Designing a minibinder against ribosome-binding factor A

The target was ribosome-binding factor A from Chloroflexota, possibly one domain of the full protein: MAKPMTRRQKRVSELLRREICYLLKTKIKDPRLGFVTVTDVEVSFDLKDAYVYVSALEGAERKEEILEGLNSASGFLRRQIAEALRLKFIPRLKFLWDDSLERGQRIEKILRKLAEERNERGDSESP

The starting design was an 89-residue helical minibinder: GLSEEELEERERFAQFNKGPLILMILIYQIVKKIPDEEERKRKAEEKRKELREVMESGEPDEEAERKLEKLRKKLKEELERVEEEARRR

The site of interest on the target combined a helix running through Arg18, Glu19, Tyr22 and Lys25, a strand from Val36 to Thr39, and loops bearing Phe35 and Leu57. Further helices supplied Ala84, Arg103, Ile107 and Leu114. The surface thus offered charges, hydrophobic side chains and exposed backbone.

All structures and outcomes here were computed by a prediction model, and none was confirmed by experiment. Each variant was built on and compared with the reference, the best design up to that point. The first reference was the starting design, which the model could not place on the target with confidence. Mutations were always in the binder, and target residues are identified as such.

1. The first variant had phenylalanine in place of Lys18, methionine in place of both Ile22 and Gln29, and leucine in place of Lys32. Predicted affinity decreased. The first helix became more hydrophobic, but neither design had a reliable position on the target, so no contact could explain the difference.

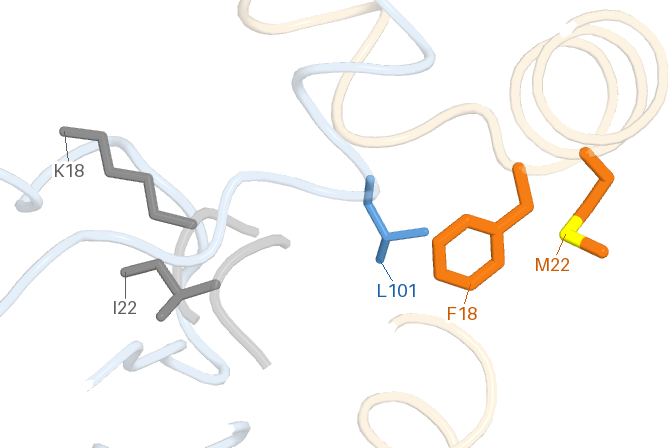
Phenylalanine in place of Lys18 and methionine in place of Ile22, with the old binder laid onto the new pose, old side chains in gray, new ones in orange and the target's Leu101 in blue. Throughout, dashed lines are the polar contacts of just the one model drawn; the text goes by what most predictions agree on, which may be fewer bonds.

2. Isoleucine in place of Arg10 and leucine in place of Phe13 were predicted to diminish binding. The first helix gave up a charge and an aromatic ring, and the placement remained uncertain.

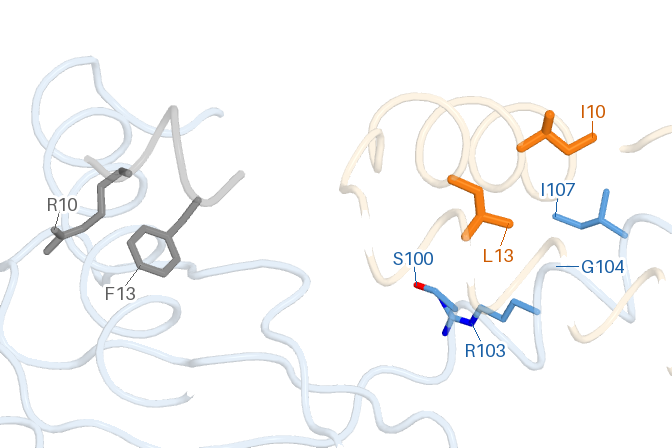
Isoleucine in place of Arg10 and leucine in place of Phe13, old binder overlaid, with the target's Arg103 and Ile107.

3. With glutamine in place of both Leu2 and Glu9, valine in place of Arg10 and leucine in place of Phe13, the modelled interface deteriorated. Small hydrophobic residues at positions 10 and 13 had now accompanied two declines, though there were still no dependable contacts to interpret.

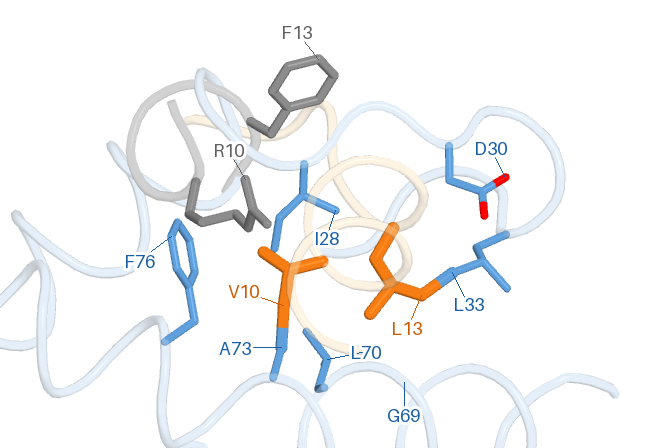
Valine in place of Arg10 and leucine in place of Phe13, old binder overlaid, with the target's Ile28, Leu33 and Phe76.

4. This variant carried glutamine in place of Glu11 and leucine in place of Arg52. Predicted affinity decreased. Removing one charge from each of the first two helices left the binding arrangement unresolved.

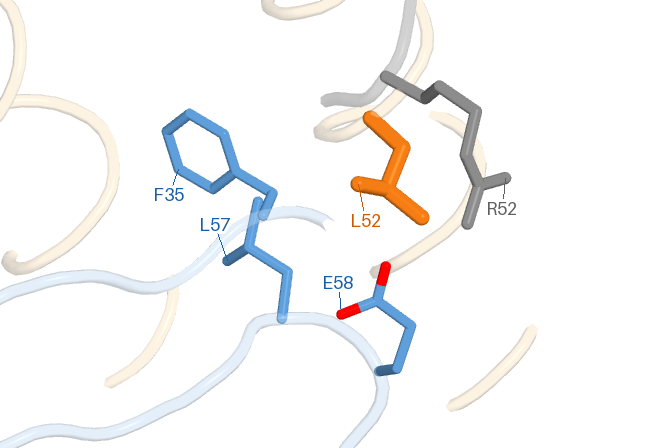
Leucine in place of Arg52, with the target's Phe35, Leu57 and Glu58.

5. Alanine in place of Arg10, arginine in place of both Ala14 and Lys32, and phenylalanine in place of Met24 were predicted to diminish binding. Without a trustworthy pose the cause was unclear, and the starting design remained the reference.

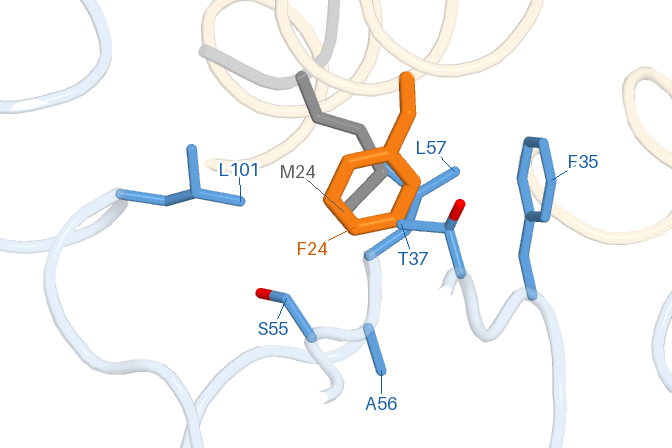
Phenylalanine in place of Met24, with the target's Phe35, Thr37, Leu57 and Leu101.

6. Next came glutamine in place of Lys18, isoleucine in place of both Pro20 and Val54, and phenylalanine in place of Tyr28. Predicted affinity increased greatly, and the binder took up a defined position. Gln18 rested against the target's Leu114, and Phe28 against its Leu101 and Glu102. Ile20 only grazed the target's Thr37, while Ile54 made no consistent contact. Proline lacks the backbone hydrogen a helix needs, so removing it may have steadied the first helix, but no mutation was tested alone. All four entered the reference.

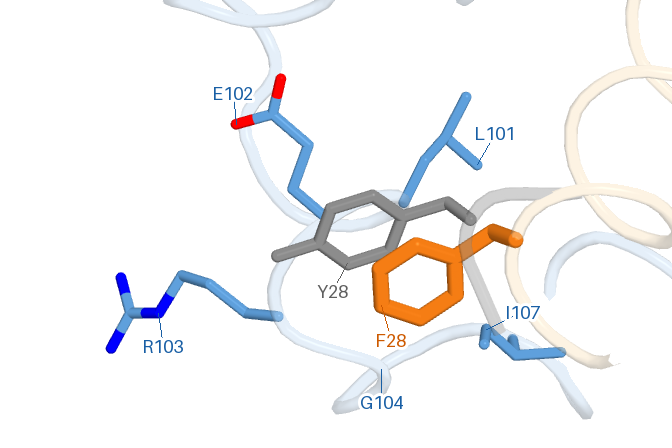
Phenylalanine in place of Tyr28, with the target's Leu101, Glu102, Arg103 and Ile107.

7. Leucine in place of Phe28 and valine in place of Arg48 left predicted affinity essentially unchanged. Leu28 kept the contact with the target's Leu101 but not Glu102. Val48 still met the target's Leu57, but lost arginine's hydrogen bond to that residue's backbone and its contact with the target's Glu58. Binder Arg52 also left that leucine. A new hydrogen bond from the backbone of binder Gly58 to the target's Lys25 may have offset these losses. The reference stayed as it was.

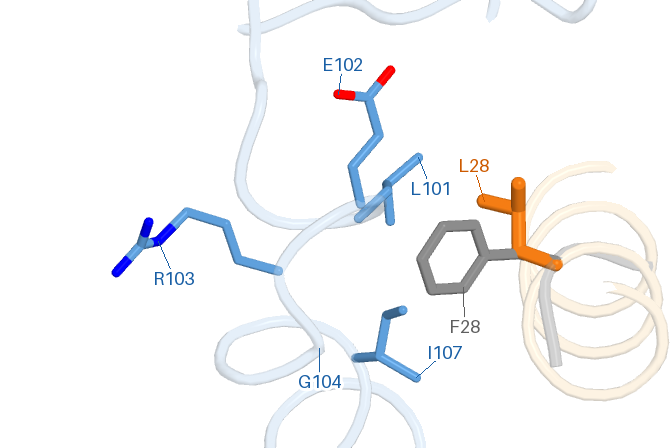
Leucine in place of Phe28, with the target's Leu101, Glu102 and Arg103.

8. With glutamate in place of Ala44 and proline in place of Gly58, the modelled interface improved. Position 44 had no lasting target contact before or after, and proline, like glycine, only brushed the target's Lys25. However, the backbone of binder Ser57 gained a hydrogen bond to that lysine. Proline may have stiffened the loop in a useful shape, although a contribution from Glu44 could not be excluded. Both mutations were carried forward.

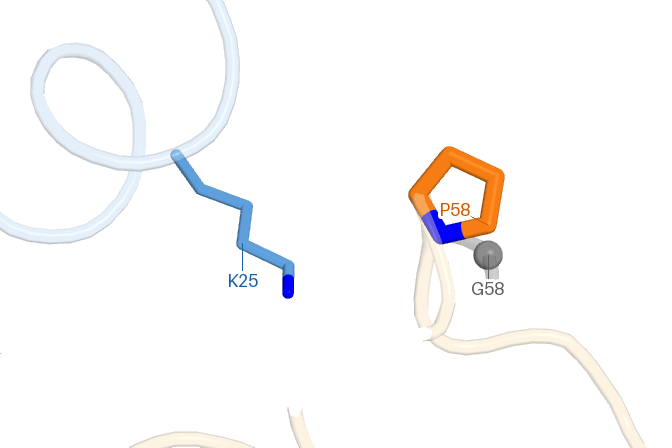
Proline in place of Gly58, with the target's Lys25.

9. Tryptophan in place of Leu51 and glutamate in place of Lys76 were predicted to diminish binding sharply. The model could no longer place the binder reliably. Leu51 had packed against the target's Leu57, where a bulky indole ring may not have fitted. Lys76 had been near the target's Arg118, so reversing its charge could have relieved a repulsion, but any such benefit was hidden. The reference was kept.

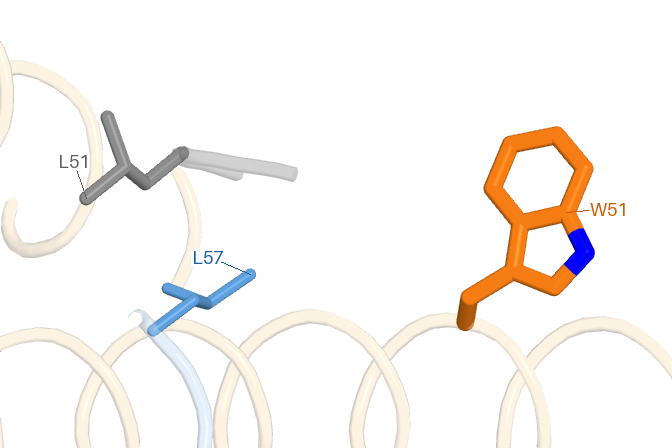
Tryptophan in place of Leu51, overlaid on the earlier pose, with the target's Leu57.

10. This variant combined leucine in place of Phe13, tyrosine in place of Arg48, alanine in place of Pro58 and lysine in place of Glu80. Predicted affinity decreased substantially. Phe13 had spanned the target's Tyr22, Lys25 and Thr26, whereas leucine reached only Tyr22. Binder Arg10, Ala14 and Asn17 also lost their packing against the target's Glu19, Arg18 and Val38, respectively. Contacts at the other three mutated positions did not change, which suggested, without proving it, that the broad ring helped seat the first helix. The variant was dropped.

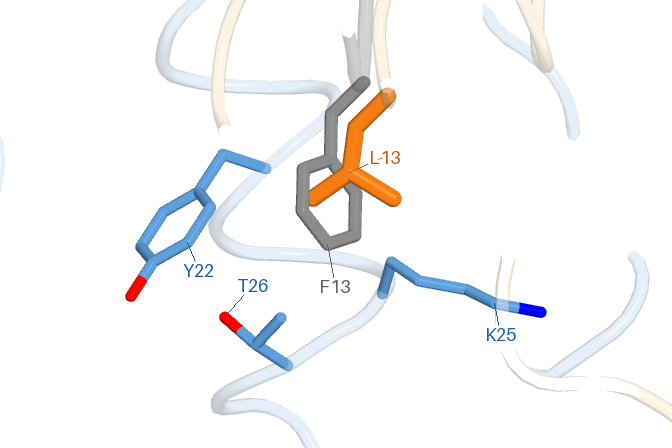
Leucine in place of Phe13, with the target's Tyr22, Lys25 and Thr26.

11. With isoleucine in place of Leu2, tyrosine in place of Asn17, valine in place of Ile20 and aspartate in place of Arg48, the modelled interface deteriorated severely. No dependable pose remained. Asn17 had nestled against the target's Cys21 and Val38 and hydrogen-bonded to the Val38 backbone, a job suited to a short amide and hard for tyrosine to copy. Leu2, Ile20 and Arg48 had touched the target's Ala84, Thr37 and Leu57, respectively, so they too may have mattered. None of these mutations was kept.

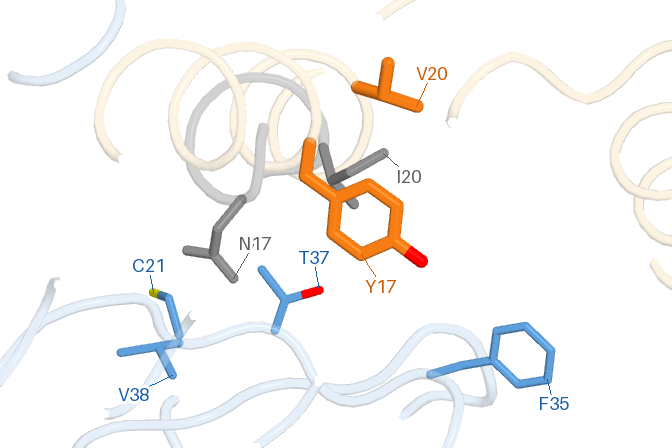
Tyrosine in place of Asn17 and valine in place of Ile20, overlaid on the earlier pose, with the target's Cys21, Thr37 and Val38.

12. Alanine in place of Leu21 and isoleucine in place of Arg72 were predicted to diminish binding. Leu21 had filled space among the target's Thr39, Leu101 and Ile110, while alanine merely skimmed its Thr37. Position 72 lost only a faint contact with the target's Leu114. Binder Asn17 gained hydrogen bonds to the target's Thr37, but these apparently could not repay the lost hydrophobic packing. The reference stood.

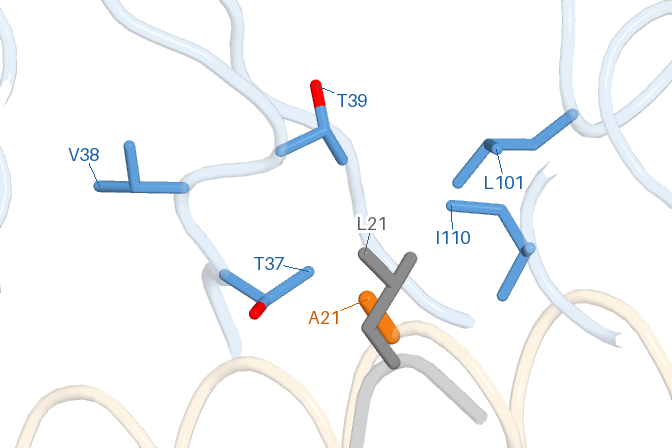
Alanine in place of Leu21, with the target's Thr39, Leu101 and Ile110.

13. The next variant had alanine in place of Gly1 and glutamine in place of Met24. Predicted affinity increased. Met24 had lain against the target's Thr37, Ala56 and Leu101, whereas glutamine hydrogen-bonded to its Thr37 and Ser55. An amide of similar length plausibly suited these two hydroxyl-bearing residues better. Gly1 had only grazed the target's Ala84 and Arg86, and alanine packed more fully against Arg86, so either mutation could have helped. Binder Leu21 lost contact with the target's Ile110. This variant became the reference.

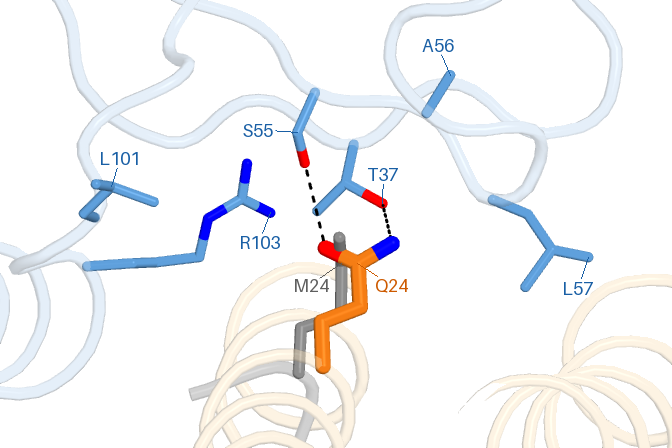
Glutamine in place of Met24, with the target's Thr37, Ser55, Ala56 and Leu101.

14. Proline in place of Arg10, aspartate in place of Glu11, glutamate in place of Asn17 and leucine in place of Met55 were predicted to diminish binding greatly. The placement became uncertain. Arg10 and Glu11 had formed salt bridges with the target's Glu19 and Arg18, and Met55 had packed against its Phe35 and Leu57. Proline may have distorted the helix, and glutamate could not donate Asn17's hydrogen bond to the target's Val38 backbone. With several likely causes, none could be singled out, and the variant was discarded.

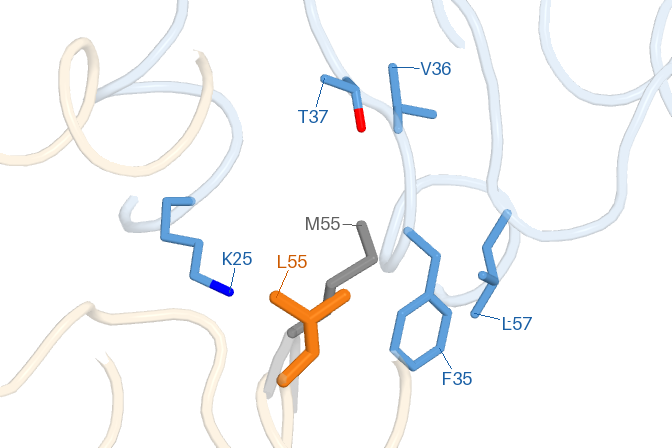
Leucine in place of Met55, overlaid on the earlier pose, with the target's Lys25, Phe35 and Leu57.

15. With tyrosine in place of Arg10 and aspartate in place of Glu11, the modelled interface deteriorated markedly. Tyr10 still packed against the target's Glu19 and Tyr22, but a neutral hydrogen bond replaced the salt bridge to Glu19. Asp11 kept the bridge to the target's Arg18 and escaped the nearby like charge of its Glu14. Binder Leu2 lost the target's Ala84. The missing positive charge seemed the likeliest cause, though the shorter acid might also have shifted the helix. The reference was retained.

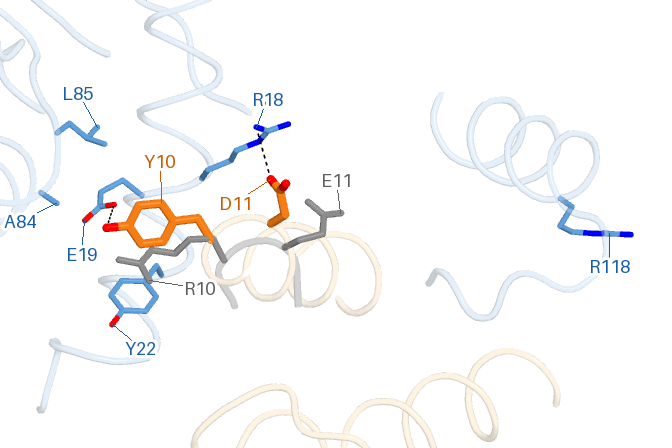
Tyrosine in place of Arg10 and aspartate in place of Glu11, with the target's Arg18, Glu19 and Tyr22.

16. This variant had alanine in place of Glu11, valine in place of Asn17, aspartate in place of Ile25 and isoleucine in place of Arg52. Predicted affinity decreased steeply, and no reliable pose emerged. The new side chains could not supply the salt bridge to the target's Arg18 or the hydrogen bond to its Val38. Aspartate also put a charge where Ile25 had met the target's hydrophobic Ile107, and position 52 lost the long side chain that had lain across the target's Phe35 and Leu57. Any of these could have contributed, and none was adopted.

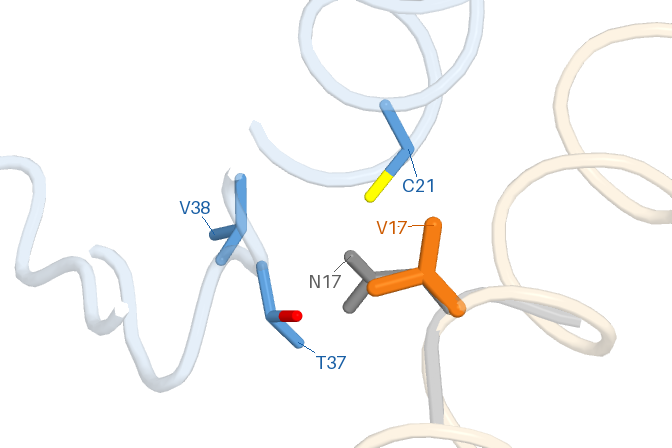
Valine in place of Asn17, overlaid on the earlier pose, with the target's Cys21, Thr37 and Val38.

17. Histidine in place of Phe28 and tyrosine in place of Arg52 were predicted to diminish binding. Phe28 had by now settled against the target's Arg103. Histidine instead touched the target's Glu102 and hydrogen-bonded to its Leu101 backbone, while Tyr52 preserved the contacts with the target's Phe35 and Leu57. Position 28 may have preferred a nonpolar side chain, which would also fit the tolerance of leucine in variant 7. The reference did not change.

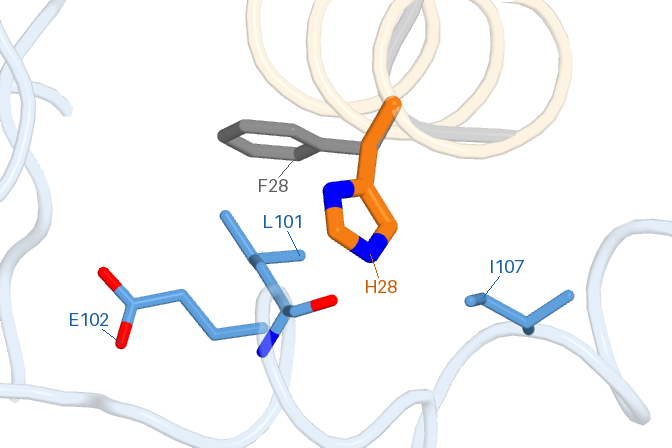
Histidine in place of Phe28, old binder overlaid, with the target's Leu101, Glu102 and Ile107.

18. With methionine in place of Ala1, leucine in place of both Phe28 and Met55, and lysine in place of Arg48, predicted affinity decreased. Positions 1, 48 and 55 kept their target partners. Leu28 left the target's Arg103 and only brushed its Leu101 and Ile107, and binder Lys76 came near the like-charged target Arg118. Looser packing and repulsion may both have counted, but leucine at position 28 had been tolerated in variant 7, so the explanation remained tentative. These mutations were not kept.

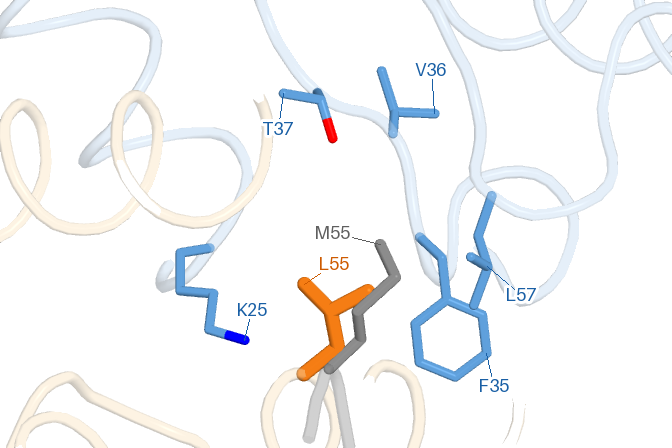
Leucine in place of Met55, with the target's Lys25, Phe35 and Leu57.

The best design overall was variant 13, which accumulated Ala1, Gln18, Ile20, Gln24, Phe28, Glu44, Ile54 and Pro58. Its modelled interface was confident and greatly improved over the start.

Its sequence was: ALSEEELEERERFAQFNQGILILQILIFQIVKKIPDEEERKRKEEEKRKELREIMESPEPDEEAERKLEKLRKKLKEELERVEEEARRR

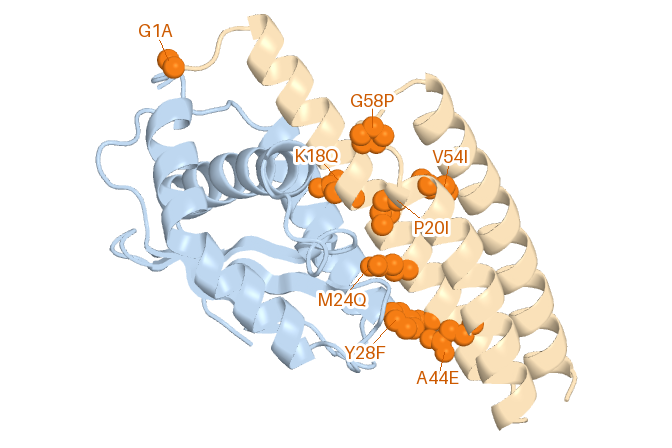
The whole final complex, with the target in pale blue, the binder in pale orange and side chains that differ from the start as orange spheres.

For this target, the predictions favored a first helix whose chemistry changed along its length. At one end, binder Arg10 and Glu11 matched the charges of the target's Glu19 and Arg18, and a broad aromatic ring at position 13 covered the target's Tyr22, Lys25 and Thr26. Along the target's strands, amides were favored: binder Asn17 for the Val38 backbone, and binder Gln24 for Thr37 and Ser55. Sizeable nonpolar residues suited positions 21, 25 and 28, facing the target's Thr39, Ile107 and Arg103.

On the second helix, the favored design gathered Arg48, Leu51, Arg52 and Met55 around the target's Leu57, with the last two also reaching its Phe35. Position 48 appeared somewhat tolerant. The binder backbone at positions 55 and 57, just ahead of Pro58, hydrogen-bonded to the target's Lys25.

Because mutations always came in groups, these preferences remained inferences. The predictions argued against proline within the first helix, removing the charge at position 10, shrinking positions 13 or 21, replacing Asn17, placing a charge at position 25 and adding bulk at position 51.